The starting design is a 120-residue nanobody modelled against arginyl-tRNA synthetase from Halanaerobacter jeridensis, possibly just one domain of the enzyme.

Target: MFLTQGQARWVFHTKAITKLESDFIVQAQDLEEVFIINQAEEFATELYKLALKYENLKLKKYAKELQQDLDVFNVEGAKSKVSQFEEIINGLKEK

Starting nanobody: EVQLVESGGGLVQAGGSLRLSCAASGFIFSLAKMTWYRQAPGKEREWVAAINSLGQTAYADSVKGRFTISRDNSKNTVYLQMNSLKPEDTAVYYCNVLLILPGDERVNYWGQGTQVTVSS

The two are predicted to dock like this:
Amino acid sequence: MFLTQGQARWVFHTKAITKLESDFIVQAQDLEEVFIINQAEEFATELYKLALKYENLKLKKYAKELQQDLDVFNVEGAKSKVSQFEEIINGLKEK
Amino acid sequence: EVQLVESGGGLVQAGGSLRLSCAASGFIFSLAKMTWYRQAPGKEREWVAAINSLGQTAYADSVKGRFTISRDNSKNTVYLQMNSLKPEDTAVYYCNVLLILPGDERVNYWGQGTQVTVSS
Repeated sequence: MFLTQGQARWVFHTKAITKLESDFIVQAQDLEEVFIINQAEEFATELYKLALKYENLKLKKYAKELQQDLDVFNVEGAKSKVSQFEEIINGLKEK
Repeated sequence: EVQLVESGGGLVQAGGSLRLSCAASGFIFSLAKMTWYRQAPGKEREWVAAINSLGQTAYADSVKGRFTISRDNSKNTVYLQMNSLKPEDTAVYYCNVLLILPGDERVNYWGQGTQVTVSS
């Protein structure tokens, strides 16, 4: 199947969404049940790498802000951002 | 050439105290977040305590109220004061630094560890 630049961008976003829903959703759910700082840091760092790979500015900003909360031990802010993760993914799906 | 050297481990009776030290070099210590981890035999490495460049601290629930992390920027050293030690605190304790390199790359560096053994 040939992919044009528009189709390549769509396929690129779909692959990113699939990975977010298969791997990262479970991690976010685990962090909501038991928040562990180093696991949250790992989640945010891997998410930031994914955002760079797929050039997604919204996800990049979210991941970076989560990292910043964790860097200063703002646990309340970090927990709040983790609870918003599903909304972030839903916002990345094409409207 | 990041180097982290832990010291101060040993054998201690339950209820006793130990003070661990981590001497650091190869980076700007005053700007770094320093962390203590531990690993007991047959278990995964566990986050214990951290102190950032602002002196803010955080602790695992299992050690809150018993352990105190501190830093001395003039000596490039981070400390872990461990009081009211329990046999379950038995582990190799590792010092860690997270550095943010050019391009927002986050890299962890580890010491070789110091053994803490708490006997009943």

Numbering runs sequentially along each chain, without an antibody scheme. The nanobody sits on a mostly helical surface and gathers K33 of CDR1 and A50, N52 and A58 of CDR2 around the target's loop residue F73. K33 also forms a salt bridge with target E41, N52 hydrogen-bonds to the backbone of target D71, and framework W47 rests on target I37 and N38. From CDR3, D104 reaches target Y48 and K64, while R106 pairs with target D71 and lies against Q67, close to the like charge of K64.

Every structure here, and every gain, loss or tie, is a computational estimate rather than a measurement. Each mutant is built on and compared with the reference, the best design so far.

## A58I/D104S

Binder A58 lies against target F73, and D104 has a hydrogen bond to target Y48 and a salt bridge to K64. The modelled interaction gets weaker, with no reliable pose. Isoleucine may crowd the ring, and serine gives up the charge pair, but the two effects cannot be separated.

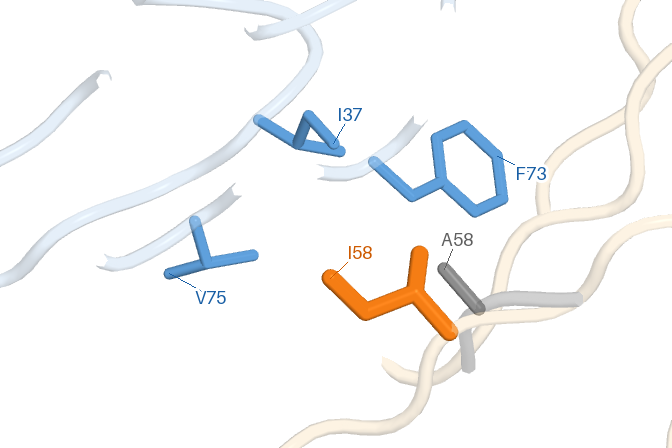
A58I near target I37, F73 and V75, with the old side chain gray, the new one orange and target residues blue. The close-ups each come from a single predicted structure, whose polar contacts are dashed; the description keeps to bonds found in a majority of the models.

## D104E

This edit lengthens the acid that touches target Y48 and K64. The modelled interaction is essentially unchanged, so the reference stays. Glutamate makes the same hydrogen bond and salt bridge, suggesting there is room for an extra methylene but little to gain from it.

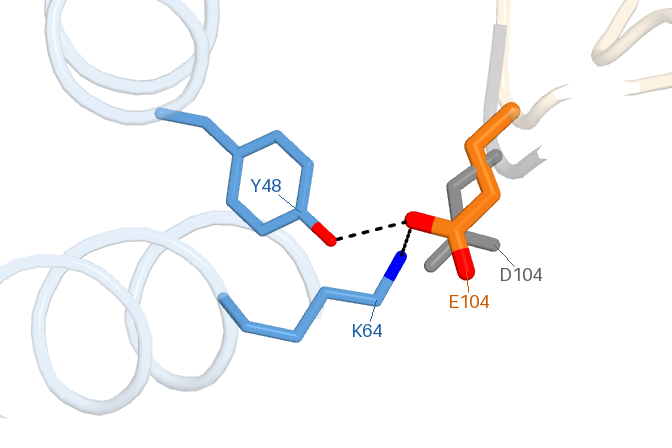
D104E with target Y48 and K64.

## A50I/D104M

Binder A50 touches target F73, and D104 again starts with its bonds to target Y48 and K64. The mutant's modelled interaction is weaker, and its placement is uncertain. Methionine cannot replace those polar bonds, and isoleucine may be too bulky beside F73. Either could be responsible.

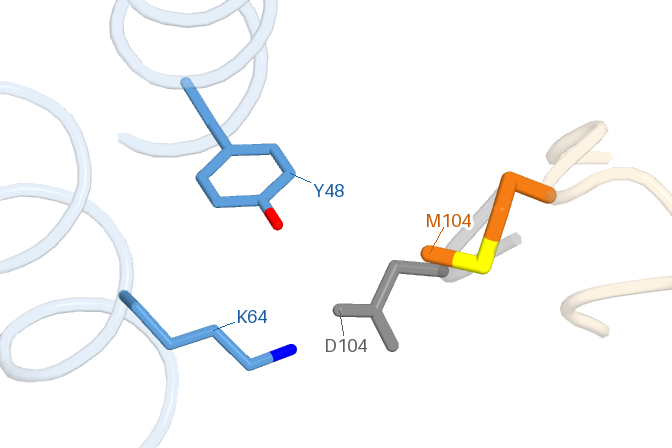
D104M laid onto the reference pose, beside target Y48 and K64.

## L98Q

Binder L98, in CDR3, has no steady contact with the target. With glutamine here the modelled interaction gets stronger, and this mutant becomes the reference. Q98 makes no steady contact either, but binder Q56 now leans on target V72. The benefit is probably indirect, perhaps through how the loops settle.

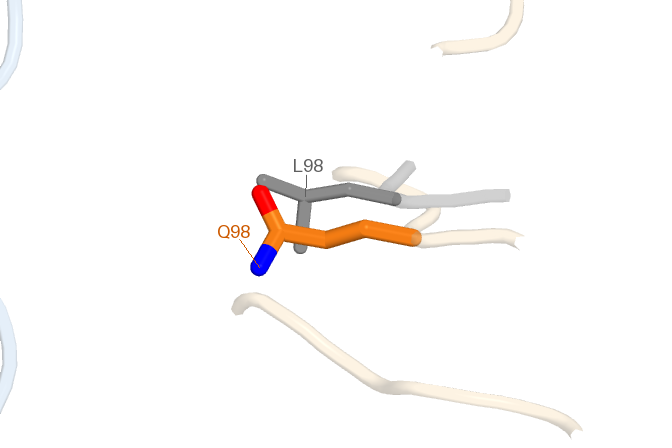
L98Q, with no target residue close enough to draw.

## I51V/A58Y

In CDR2, I51 only grazes target F73, while A58 sits against it. These edits weaken the modelled interaction. The nanobody adopts a different pose, in which neither new residue holds a steady contact. Tyrosine may not fit where alanine did, although valine could also disturb the loop.

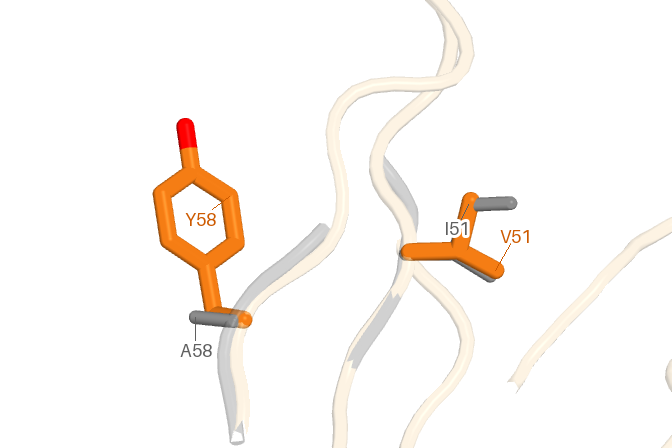
A58Y and I51V, with the old binder laid onto the new pose and no target residue near enough to draw.

## L31S/D104N

Binder L31 has no steady target contact; D104, in the current reference, rests on target Y48 and pairs with K64. The modelled interaction strengthens, and both edits are carried forward.

S31 stays off the target. N104 keeps the Y48 packing and trades the salt bridge for a hydrogen bond to target Q67, while binder R106 is no longer close to K64. An amide both donates and accepts hydrogen bonds, which may suit this site, though L31S could share the credit.

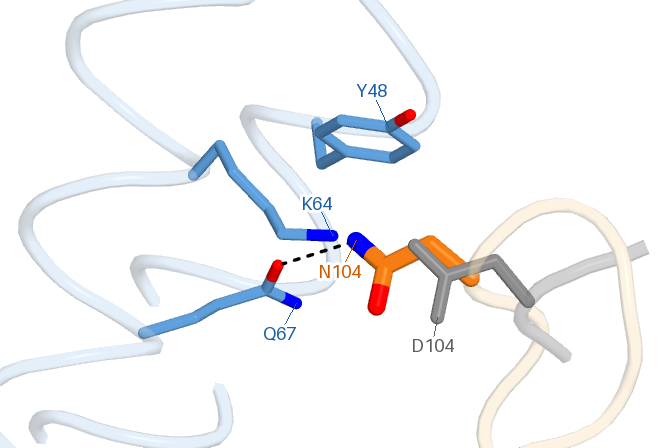
D104N among target Y48, K64 and Q67.

## N52I/Q56W

Binder N52 hydrogen-bonds to the backbone of target D71, and both it and Q56 touch target F73. Here the modelled interaction becomes much weaker, and no dependable pose emerges. Isoleucine cannot make that side-chain hydrogen bond, and tryptophan may overfill the space beside the ring.

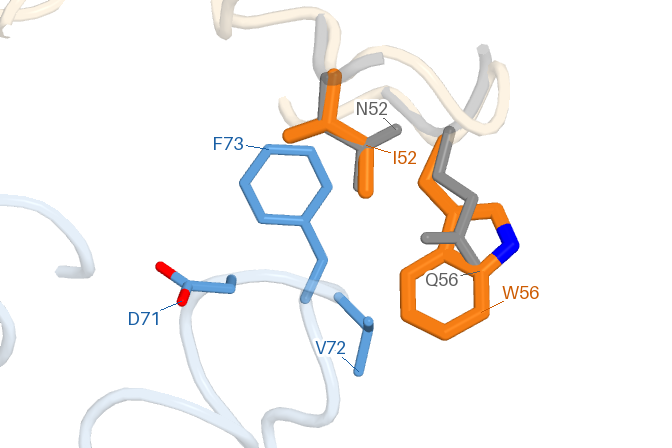
Q56W and N52I laid onto the reference pose, near target D71, V72 and F73.

## I28T/T57I

Binder I28 makes no steady target contact, and T57 just brushes target F73. The result is a stronger modelled interaction and a new reference. T28 and I57 touch no more than their predecessors did, but framework Y37 now meets target N38. A small shift in seating is possible; the edited residues' own contacts do not explain the gain.

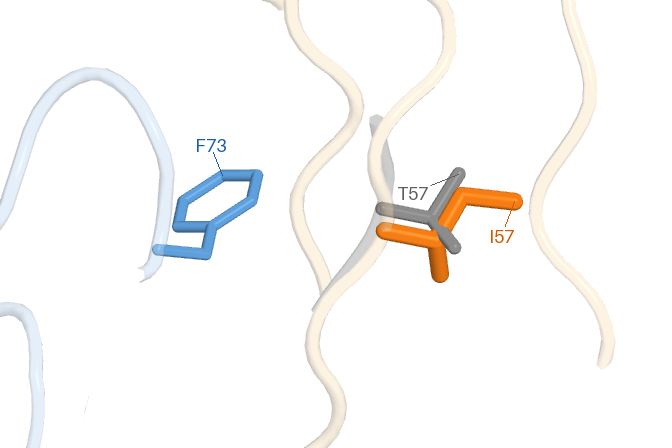
T57I beside target F73.

## Q56V/A58F

Binder Q56 covers target V72 and F73, and A58 also meets F73. The modelled interaction weakens sharply, leaving no trustworthy pose. Valine has less reach than glutamine, and phenylalanine adds a ring where a methyl group sufficed. Crowding at 58 would fit the isoleucine and tyrosine mutants too.

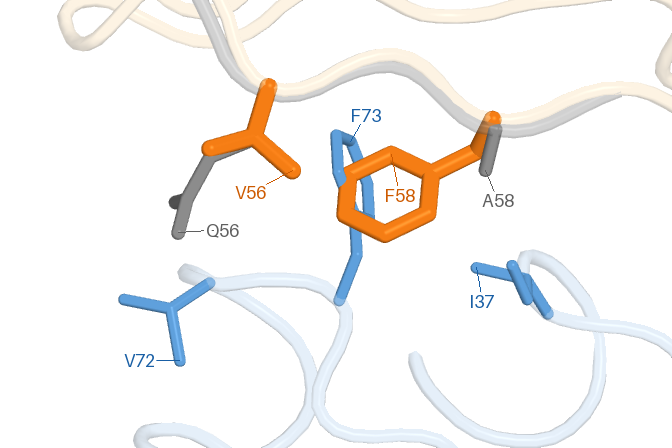
A58F and Q56V laid onto the reference pose, near target I37, V72 and F73.

## A50R/R106V

Binder A50 adjoins target F73, while R106 lies along target Q67 and forms a salt bridge with D71. This pair gives a much weaker modelled interaction, without a clear placement. Arginine at 50 probably crowds the ring, and valine at 106 cannot pair with the acid, so both may contribute.

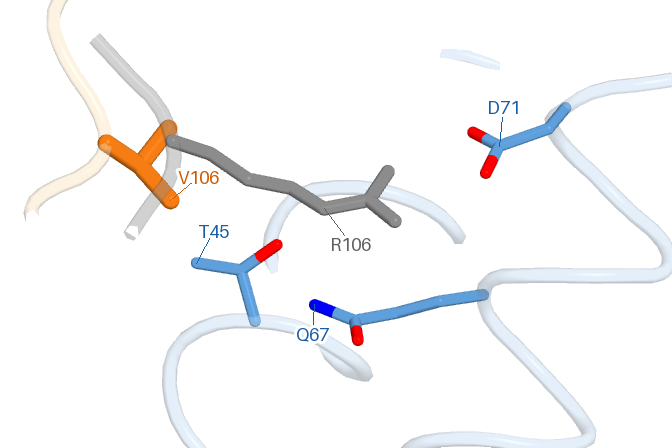
R106V laid onto the reference pose, near target T45, Q67 and D71.

## A32G/N108H

Neither A32 in CDR1 nor N108 in CDR3 touches the target steadily. The modelled interaction gets stronger, and the reference takes on both edits. The new residues also lack steady contacts, but binder N104 gains a hydrogen bond to target K64, and R106 returns to that lysine's vicinity. CDR3 may have settled differently, through either edit or both.

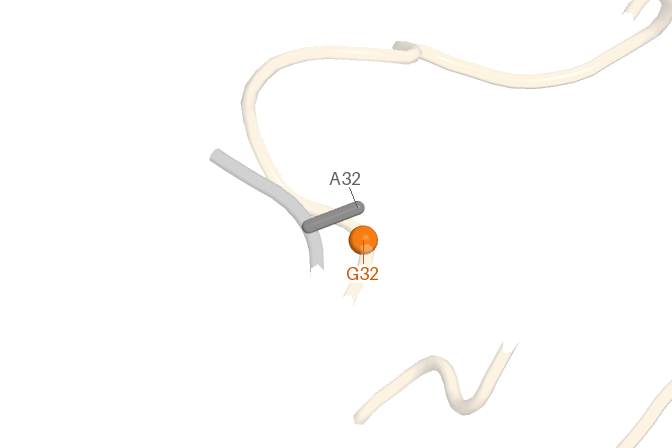
A32G, with no target residue within drawing range.

## R106D

Binder R106 pairs with target D71 and lies against Q67, though it is also near positively charged K64. Reversing its charge makes the modelled interaction far weaker, and the pose becomes unreliable. Aspartate is shorter and would repel D71. The arginine's salt bridge and packing seem to outweigh any repulsion from K64.

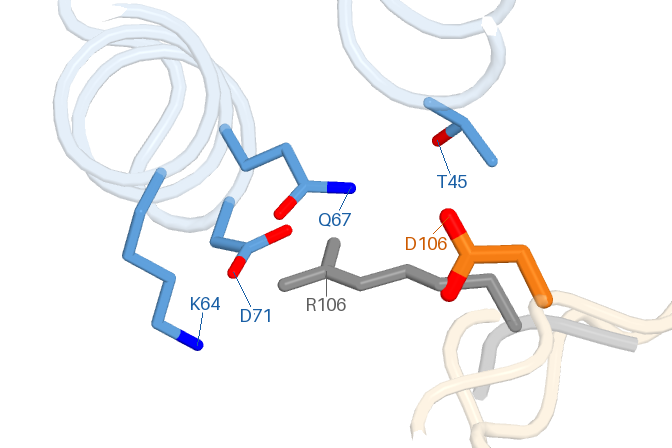
R106D laid onto the reference pose, near target T45, K64, Q67 and D71.

## N52H/I57F

Binder N52 bonds to the target D71 backbone and touches F73, which I57 only skims. The modelled interaction is greatly weakened. H52 lies against target V72 and F73 but lacks the hydrogen bond, and F57 remains marginal. Further away, binder N104 loses hold of target K64, and R106 is no longer near it. Extra packing apparently does not make up for the lost polar bonds.

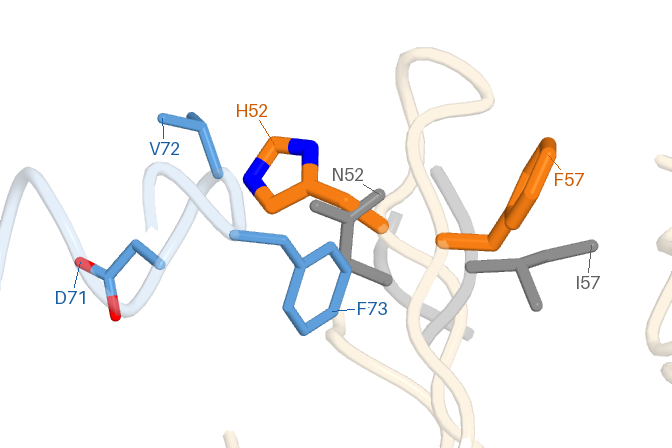
N52H and I57F with target D71, V72 and F73.

## K33S/N104H

Binder K33 pairs with target E41 and flanks F73; N104 touches target Y48 and K64 and hydrogen-bonds to K64 and Q67. A much weaker modelled interaction follows, with no settled pose. Serine has neither lysine's charge nor its reach, and histidine may not reproduce the amide's geometry. Their shares of the loss are unknown.

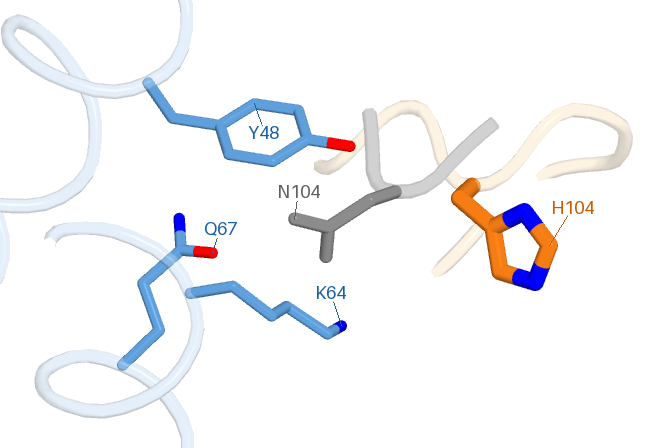
N104H laid onto the reference pose, among target Y48, K64 and Q67.

## Q56N/N104D

Binder Q56 spans target V72 and F73, and N104 engages target Y48, K64 and Q67. Together the edits leave the modelled interaction much weaker. The shorter N56 keeps F73 but loses V72, and D104 has only a salt bridge to K64. Both patches give up contacts, which probably accounts for the drop.

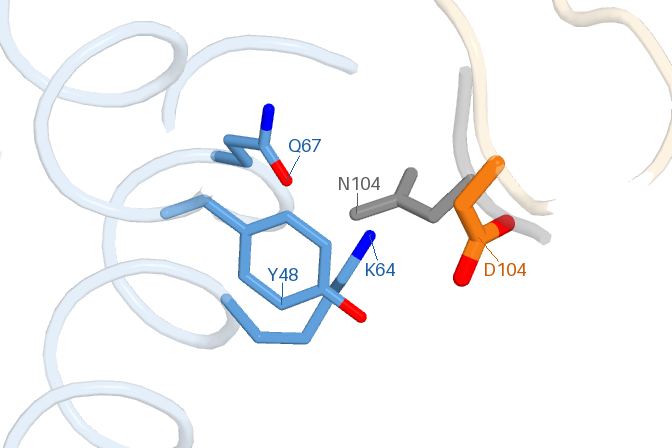
N104D, from the double mutant, with target Y48, K64 and Q67.

## N104D

Now the amide touching target Y48, K64 and Q67 is changed alone. The modelled interaction gets weaker, though less severely than with the pair. Aspartate again makes only the K64 salt bridge, apparently worth less than asparagine's hydrogen bonds and packing. The comparison also suggests that shortening Q56 carried its own cost.

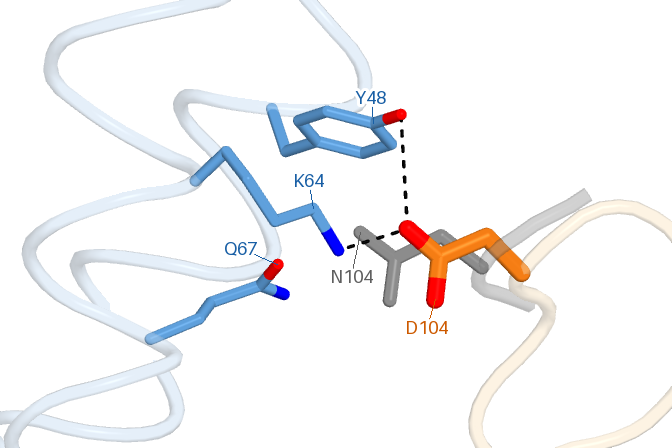
N104D alone, with target Y48, K64 and Q67.

## N52S/I57G

Binder N52 holds the target D71 backbone and meets F73, while I57 is at the ring's fringe. The modelled interaction weakens greatly. S52 still touches F73 but makes no backbone bond, and G57 remains peripheral. Binder Y37 loses target N38, and Q56 loses F73. As with histidine at 52, the missing hydrogen bond is a likely cause, though glycine may also loosen CDR2.

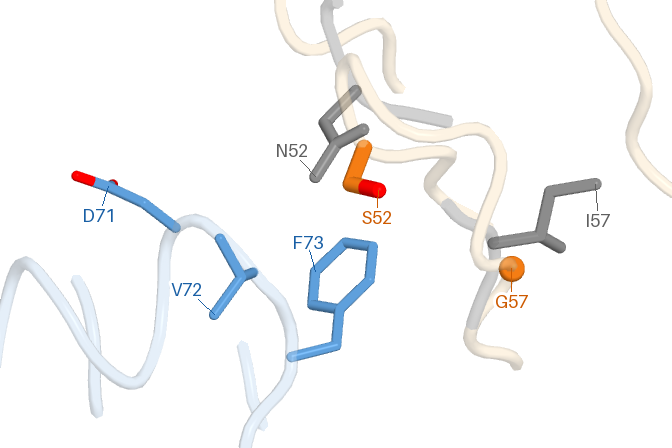
N52S and I57G near target D71, V72 and F73.

## Q98Y

Binder Q98 now just brushes target D71. With tyrosine, the modelled interaction is weaker. The ring grazes target T45 as well as D71 without engaging either firmly. These contacts explain little, but glutamine has now outperformed two more hydrophobic residues here.

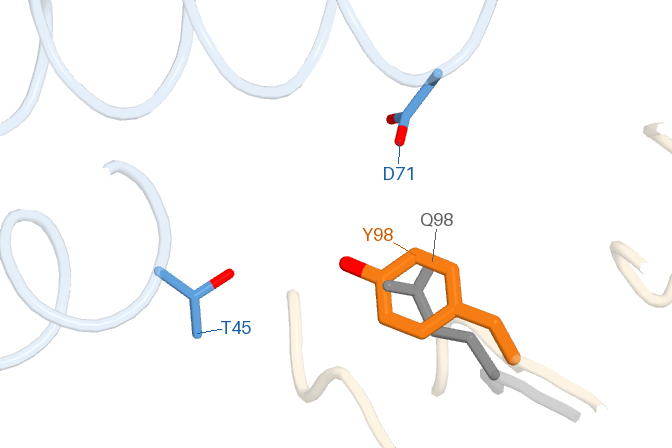
Q98Y near target T45 and D71.

## A58V/I100H

Binder A58 rests on target F73, and I100 has a glancing contact with target D71. The modelled interaction gets much weaker. V58 reaches target I37 as well as F73, H100 stays marginal, and binder W47 gains a hydrogen bond to target N38, but A50 loses F73. Even valine may push the ring out of its seat, although I100H could contribute.

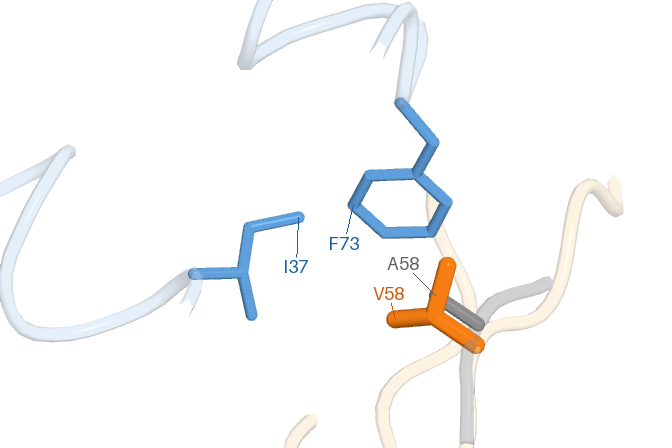
A58V beside target I37 and F73.

## What the predictions favor

The best design is the reference reached with A32G/N108H, carrying I28T/L31S/A32G/T57I/L98Q/D104N/N108H in all. Its modelled interaction is far stronger than at the start, and its interface is predicted with confidence.

Final nanobody: EVQLVESGGGLVQAGGSLRLSCAASGFTFSSGKMTWYRQAPGKEREWVAAINSLGQIAYADSVKGRFTISRDNSKNTVYLQMNSLKPEDTAVYYCNVQLILPGNERVHYWGQGTQVTVSS

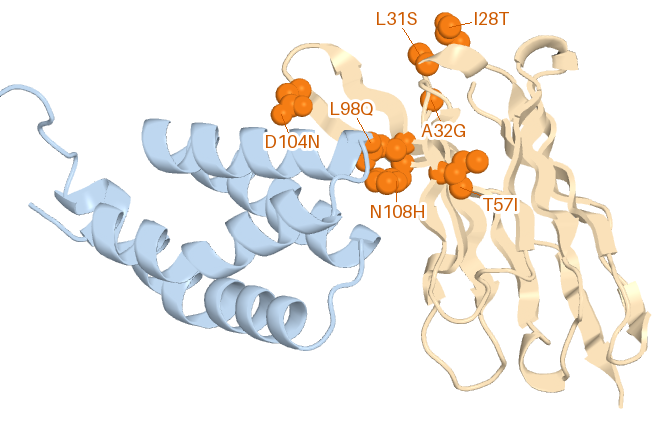
The final complex, with the target pale blue, the binder pale orange and side chains that differ from the start as orange spheres.

The predictions favor a close fit around target F73. On the binder, that means alanines at 50 and 58, asparagine at 52 to bond to the target D71 backbone, and glutamine at 56 to span V72 and F73. Lysine at 33 flanks the ring and pairs with target E41. Most of this evidence comes from paired edits, so individual preferences remain inferences. Framework Y37 and W47, never varied, supply aromatic packing on target N38 and, for W47, I37.

In CDR3, single edits support arginine at 106 facing target D71, a neutral asparagine at 104 among target Y48, K64 and Q67, and glutamine at the marginal position 98. The other retained edits make little or no contact and presumably act indirectly, if at all.

The changes to avoid, on these predictions, are added bulk at 50 or 58, loss of the backbone bond at 52, shortening of 56, and removal of the positive charge at 33 or 106.